# Nanobody substitutions against DNA protection during starvation protein

The nanobody covered a mostly helical surface of its target, DNA protection during starvation protein. One stretch offered small hydrophobic residues, a glutamine and a phenylalanine, and a neighbouring stretch offered a glycine, several acidic residues and a second phenylalanine.

Target sequence: METSDMTNTQTTPATAANPDVAAATAQFLTPVVLGLQALAVNGKQAHWNVRGANFIAIHELLDSVVANAQAGADQAAERIVALGLPIDARVGTVAQKTSSAVPAGFTQWDALIRNVISDMDTVIADTQAAIEGLDEFDLTSQDIAIGIKESLEKDRWFLFAHLAE

Starting nanobody: QVQLVETGGGLVQPGGSLRLSCTASGFTITTKVMTWYRQAPGKQRELVAVITSRRGTTNYTDSVRGRFTISRDNTKNMVYLQMNSLKPEDTAVYYCNVLGGDSWGQGTQVTVSS

The predicted pose of the binder on its target:
Amino acid sequence: METSDMTNTQTTPATAANPDVAAATAQFLTPVVLGLQALAVNGKQAHWNVRGANFIAIHELLDSVVANAQAGADQAAERIVALGLPIDARVGTVAQKTSSAVPAGFTQWDALIRNVISDMDTVIADTQAAIEGLDEFDLTSQDIAIGIKESLEKDRWFLFAHLAE
Amino acid sequence: QVQLVETGGGLVQPGGSLRLSCTASGFTITTKVMTWYRQAPGKQRELVAVITSRRGTTNYTDSVRGRFTISRDNTKNMVYLQMNSLKPEDTAVYYCNVLGGDSWGQGTQVTVSS
């Protein structure tokens, strides 16, 4: 036992989490936060510029994709912050660290769905890596990532169903 | 006893490459989440890379993502850090450890300067 004693300078720690575990958790979740923020921005771009025969269904579905991406990003980002670490998801950071298949102009519904699915698949891959990595040291964060993946795959199914024969 | 020996550091020019090695003894690396840390002068040790024990899933701090690769050789009980496109900001003493471990090796110095 170390010699006592603490003066009255003891304080409540900022988090109960081990700092090394928190840092490793942030490494796995940060790409997920950035990918979801990019998906929300680019999904809204797609929502505005979709054209063609299935317009209203796809227009409205894309807005749900955006809302779900925003909710997932908030969950993952707030987990990082609850563990005592900052998140940098400013627009410049997101632009620098992500890419998108969604084009700038009017786009036919079928091509646009493929572009959004491509963006979603990148986020799904990062989310899967987080699920696998967090299994050994932060199950609470793993649970968040599992929920995000489930939400993305449901939206992916709804989008892809327009392409299915 | 847990022991970790880091090797492979040195002086390199910006843009150069180095491969660090970590020899672990006293435990089997396939049972632990393995990490690389670095500590620059006057700064706290920071987590650089992680590799998980069962699936070998990797991740990295943002400043090295795409440039550094953590890997392992389970038959030799060794962990590696391949460092490409080195920058002056990468100058530090590099340490390997188990995630959350409190037993540190001597580290290996990496110096990136023109």

Numbering is sequential along each chain and follows no antibody scheme. All structures and outcomes here are model predictions, untested at the bench.

At the start, the binder's CDR2 reached from target Q27 and F28 to the acidic E132, D135 and E136. Framework Y37 hydrogen-bonded to target D20, framework L47 lay against target A23, A24 and Q27, and L99 in CDR3 met target D20, V21, A24 and F137. Each variant was made from the best design so far and compared with it.

## N59H

N59H in CDR2 was predicted to bind far worse. The asparagine had rested against target Q27 and F28 and hydrogen-bonded to the Q27 backbone. A rigid histidine ring may not fit there, but the variant could not be placed reliably, leaving its contacts unknown.

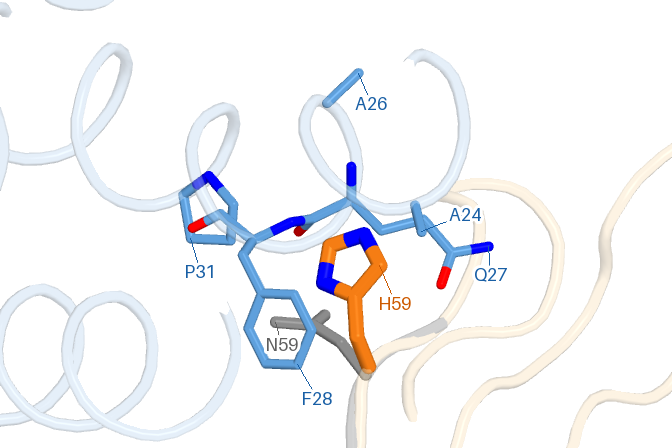
N59H laid onto the earlier pose, with the old side chain gray, the new one orange and target residues, including Q27, F28 and P31, blue. Throughout, dashed lines are the polar contacts of just the one model drawn; the discussion ignores those that don't recur across predictions.

## V50T

V50T in CDR2 left predicted affinity about the same. Valine had packed against target F28, whereas the similarly sized, more polar threonine only grazed A24, Q27 and F28. That packing apparently mattered little, and the starting design was retained.

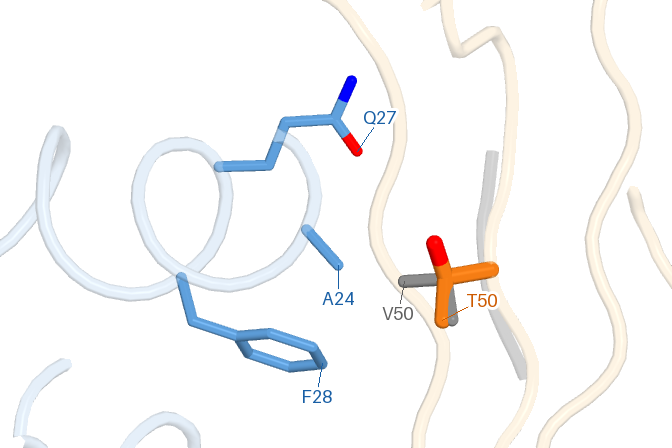
V50T beside target A24, Q27 and F28.

## N59Q and G100S

Predicted affinity increased with N59Q in CDR2 and G100S in CDR3, and both were carried forward. Glutamine stayed against target Q27 and F28 but lost the hydrogen bond to the Q27 backbone. Where glycine had only brushed target D20, serine hydrogen-bonded to N18 in a target loop. Binder V50 also shifted from target F28 to A24. The new bond may have helped, but neither substitution was tested alone.

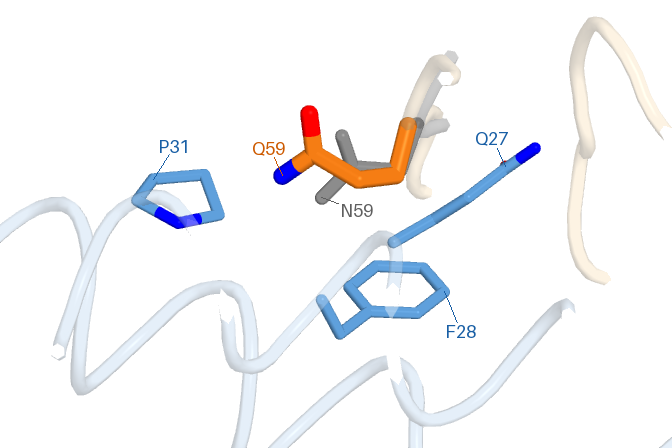
N59Q beside target Q27, F28 and P31.

## T52Y and S100Y

Together, T52Y in CDR2 and S100Y were predicted to impair binding severely. T52 had sat against target G133 and S100 had bonded to target N18, but the variant had no dependable pose. A glycine lets a partner approach its helix closely, so tyrosine at 52 may have lacked room, although either ring could have been responsible.

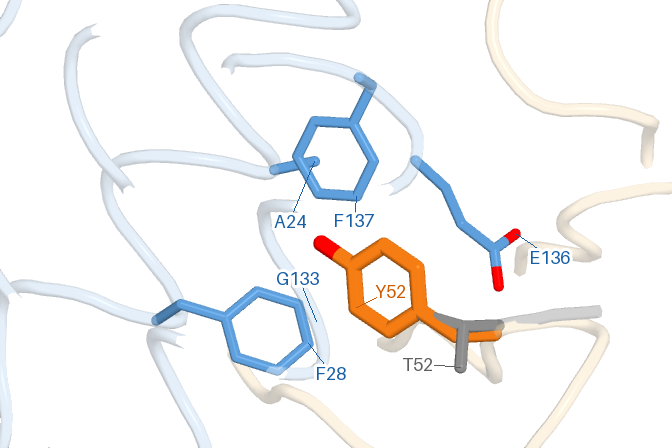
T52Y laid onto the earlier pose, near target F28, G133, E136 and F137.

## R54F and T57K

The CDR2 pair R54F and T57K caused a large decrease in predicted affinity. Phenylalanine kept the backbone hydrogen bond to target E136 but lost arginine's packing there and its salt bridge to target D135. Lysine gained a salt bridge to target E132 and gave up contact with A129, while binder Y37 and V50 also lost packing. An aromatic ring may suit this acidic edge poorly, though the lysine could share the blame.

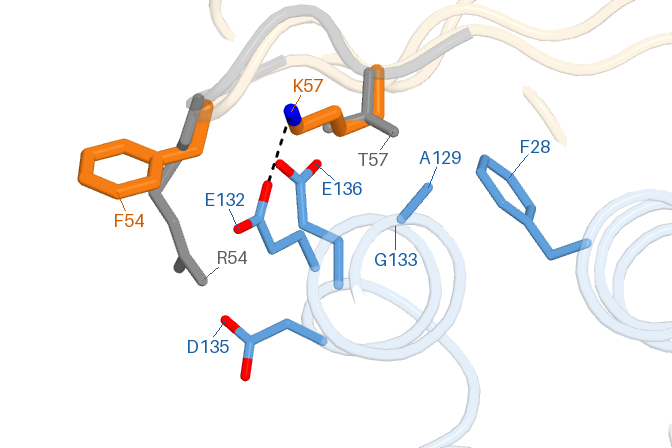
T57K and R54F with target F28, E132, D135 and E136.

## T28S, T30P, Q59N and S100G

The variant carrying T28S, T30P, Q59N and S100G was predicted to bind worse. Binder positions 28 and 30, in CDR1, made no lasting target contact before or after. The two reversions restored the bond to the target Q27 backbone and removed the one to N18. Undoing the earlier gain plausibly explains the decline, although an indirect CDR1 effect remains possible.

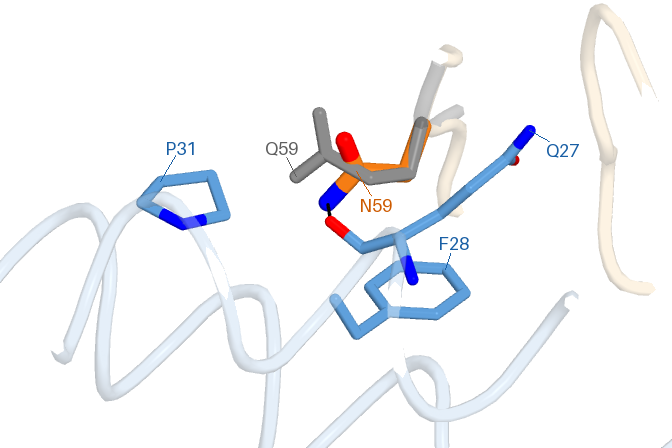
Q59N beside target Q27, F28 and P31.

## S53A, R54Q, Q59P and S100N

Combining S53A, R54Q, Q59P and S100N was predicted to be very harmful, and no reliable complex emerged. Alanine removed a hydroxyl that had bonded to target E136, and glutamine removed the charge paired with target D135. Proline may have distorted the strand facing target Q27 and F28, while asparagine replaced the serine bonded to N18. Their separate effects are unknown.

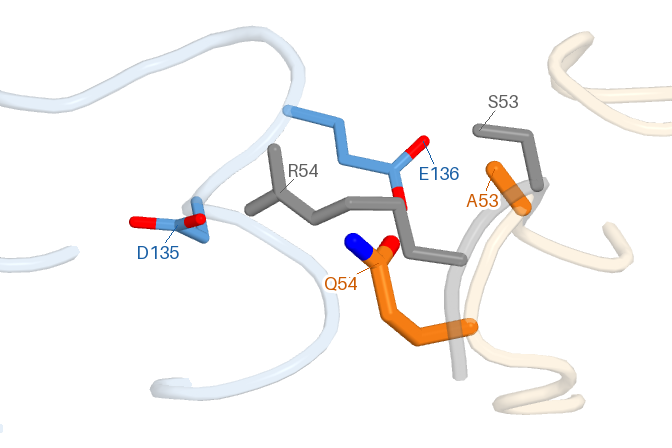
R54Q and S53A laid onto the earlier pose, beside target D135 and E136.

## T52N and S100G

Predicted affinity fell sharply with T52N and S100G. The binder shifted on the target, and residue 52 left G133 to pack and hydrogen-bond with Q27. Glycine lost the bond to target N18 and only skimmed D20 and F137. The new hydrogen bonds apparently did not compensate for the disturbed fit.

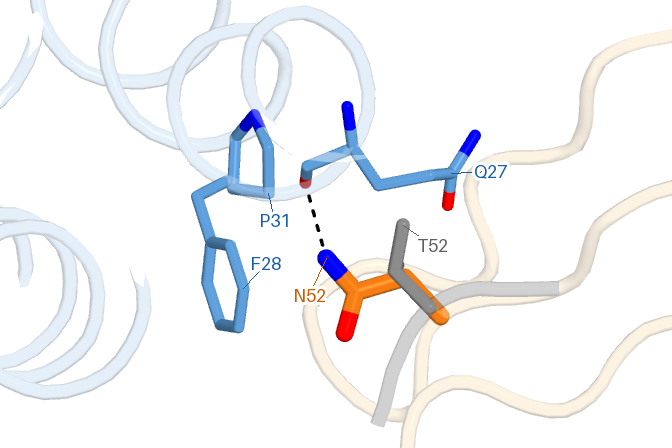
T52N near target Q27, F28 and P31, with the old binder laid onto the new pose.

## R55Y and S100F

With R55Y in CDR2 and S100F, the nanobody was predicted to bind much worse. The substitutions removed the groups behind a salt bridge to target E132 and a hydrogen bond to target N18. Those losses or the bulk of the rings could have mattered, but the pose was too uncertain to tell.

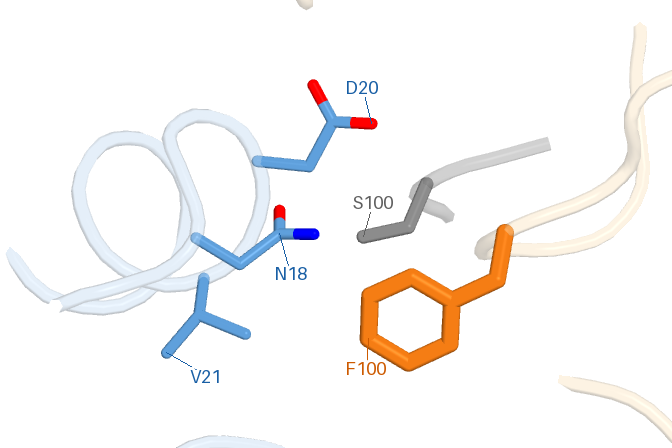
S100F near target N18, D20 and V21.

## S100K

S100K alone was predicted to be harmless but no improvement, so serine stayed. Lysine traded the hydrogen bond to target N18 for packing against N18 and V21. Binder V50 gained contact with target F28, and binder Y37 lost packing on D20. The serine's hydrogen bond therefore seemed replaceable.

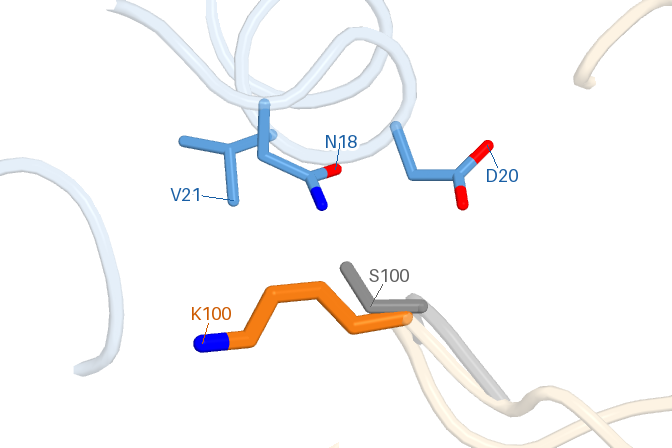
S100K beside target N18, D20 and V21.

## R54K

R54K was predicted to improve binding and joined the best design so far. Lysine preserved the positive charge, along with the packing and backbone hydrogen bond to target E136. The salt bridge to target D135 was absent from this model, as was binder Y37's packing on D20, so the contacts do not explain the gain.

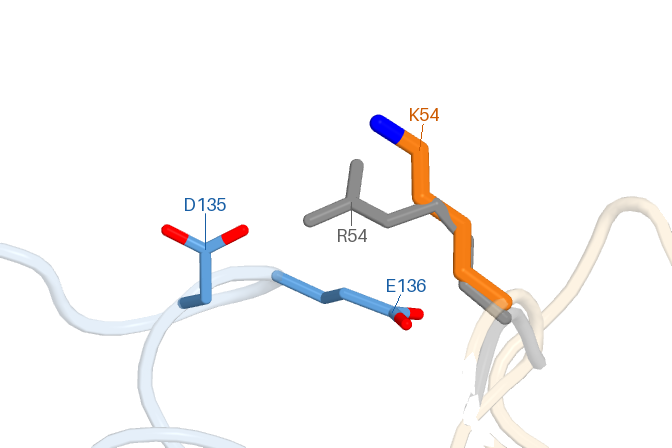
R54K beside target D135 and E136.

## T52N and L99V

Pairing T52N with L99V greatly decreased predicted affinity, and the binder's position became uncertain. T52 had lain against target G133, and L99 against target D20, A24 and F137. A more polar residue at 52 and a shorter one at 99 may each have weakened that packing.

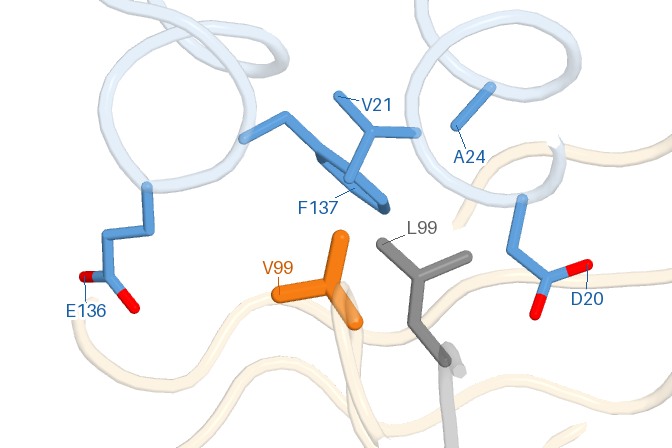
L99V near target D20, A24 and F137.

## V33I, T52N, S53D and L99W

V33I, T52N, S53D and L99W together were predicted to be strongly harmful, with no trustworthy pose. V33 in CDR1 and S53 had both contacted target E136, which an aspartate at 53 might repel. Tryptophan may have crowded the leucine's site by target A24 and F137. T52N again accompanied a large loss, though it was never tested alone.

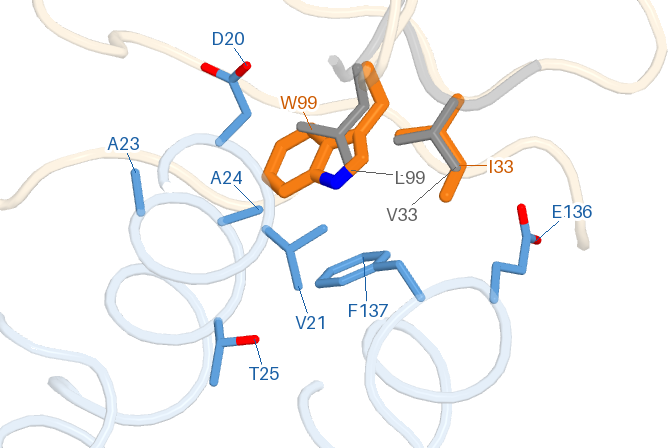
L99W and V33I laid onto the earlier pose, near target D20, A24, E136 and F137.

## S53N and S100L

Binding was predicted to be far worse with S53N and S100L. Residue 53 kept its backbone hydrogen bond to target E136 but lost the side-chain one, and binder T57 lost contact with target G133. Leucine packed against target N18 and V21, as the harmless lysine had, which points tentatively to S53N as the costlier change.

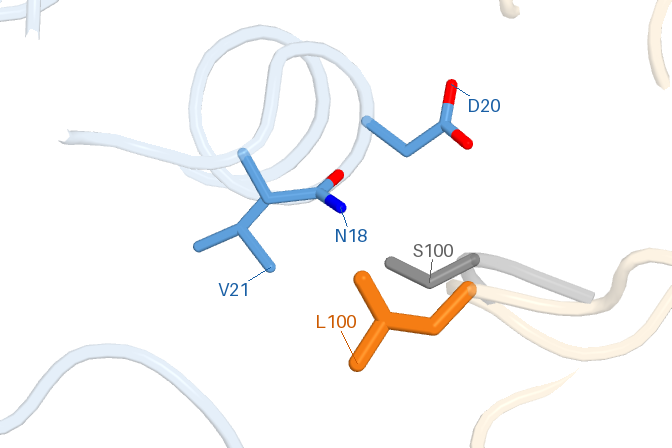
S100L beside target N18, D20 and V21.

## V50I, R55I, T57V and S100T

The set V50I, R55I, T57V and S100T was predicted to be helpful, and all four were carried forward. I50 spanned target F28 and F137 in place of A24 and F28. I55 stayed against target E132 without the salt bridge, and V57 added E132 to its contacts with F28 and G133. T100 touched target N18 without a hydrogen bond, and binder V48 lost its backbone bond to target Q27. Hydrophobic packing seems to have outweighed the lost polar contacts, though no single substitution can be credited.

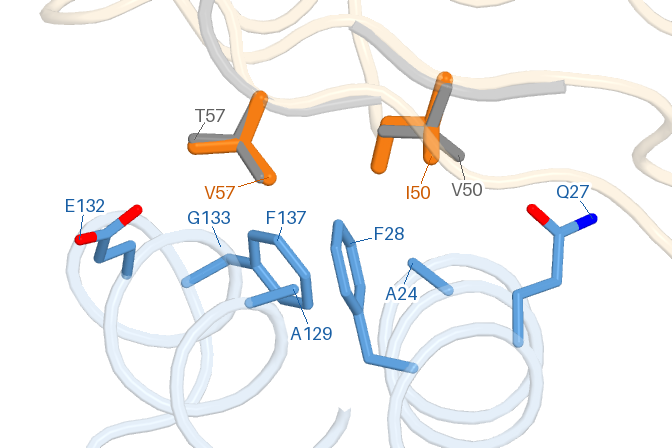
T57V and V50I with target F28, E132, G133 and F137.

## L99V

On its own, L99V was predicted to impair binding greatly. Leucine had packed against target D20, A24 and F137, whereas valine scarcely reached the first two and lost F137. One carbon shorter, it was probably too small to fill the site.

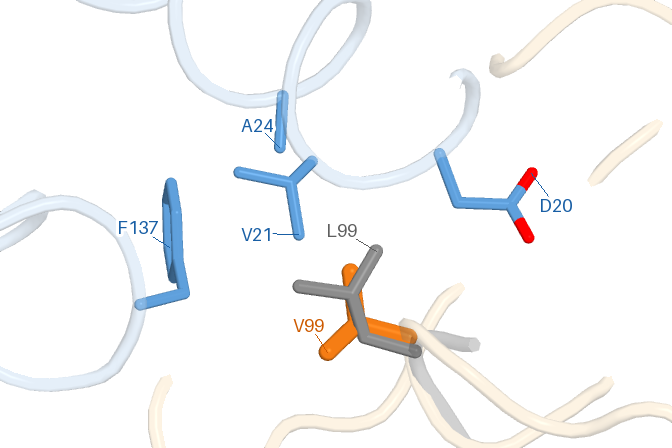
L99V beside target D20, V21, A24 and F137.

## V57T and Q59N

Predicted affinity decreased with the reversions V57T and Q59N. Threonine hydrogen-bonded to target E132, asparagine bonded to the target Q27 backbone, and binder Y60 gained a backbone bond to Q27. Both substituted residues still touched target F28. The extra bonds do not explain the loss, but they may not have repaid the cost of taking polar groups out of water.

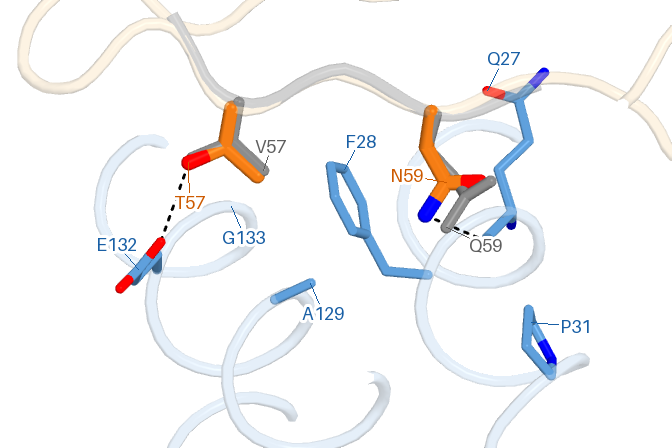
V57T and Q59N with target Q27, F28, E132 and G133.

## L99P

L99P was predicted to bind far worse, and the variant had no credible placement. Proline probably could not match leucine's reach to target D20, A24 and F137, and it may also have bent the CDR3 backbone.

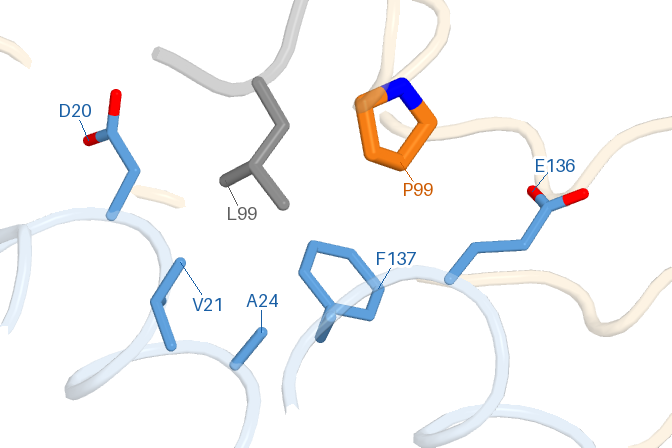
L99P near target D20, A24 and F137.

## V50I, R54K, R55I, T57V, N59Q and G100T combined

The best design overall carried these six substitutions and was predicted to bind far better than the start. In its confidently modelled interface, K54 did form a salt bridge with target D135, and framework R65 rested against target P31.

Final nanobody: QVQLVETGGGLVQPGGSLRLSCTASGFTITTKVMTWYRQAPGKQRELVAIITSKIGVTQYTDSVRGRFTISRDNTKNMVYLQMNSLKPEDTAVYYCNVLTGDSWGQGTQVTVSS

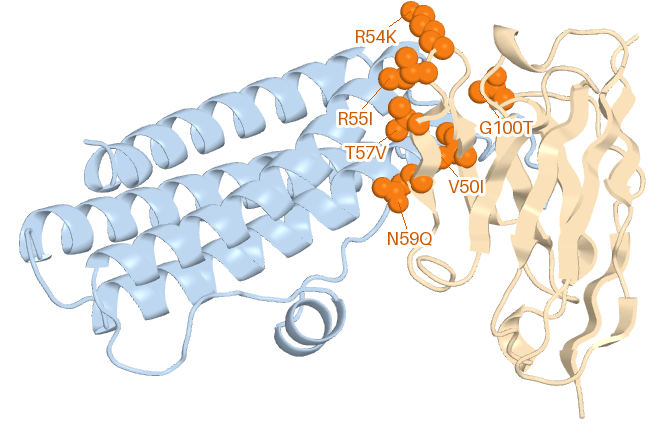
The whole final complex, with the target pale blue, the binder pale orange and side chains that differ from the start as orange spheres.

## What this target wants from a binder

The predictions favored hydrophobic packing around target A24, F28 and F137. The clearest case was leucine at binder position 99, where valine and proline were each very costly. I50, I55 and V57 were favored as a group with T100, while framework Y37 and L47 continued to meet target D20 and Q27.

Along the acidic stretch, the favored designs kept a small T52 against target G133, S53 hydrogen-bonded to target E136, and a positive residue at 54, preferably lysine. They carried glutamine at 59, and position 100 accepted serine, threonine or lysine beside target N18.

The predictions argued against histidine at 59 and, from combined substitutions only, against replacing T52 or S53 or placing aromatic rings at 54, 55, 99 or 100. Extra hydrogen bonds or salt bridges were no guarantee of higher predicted affinity.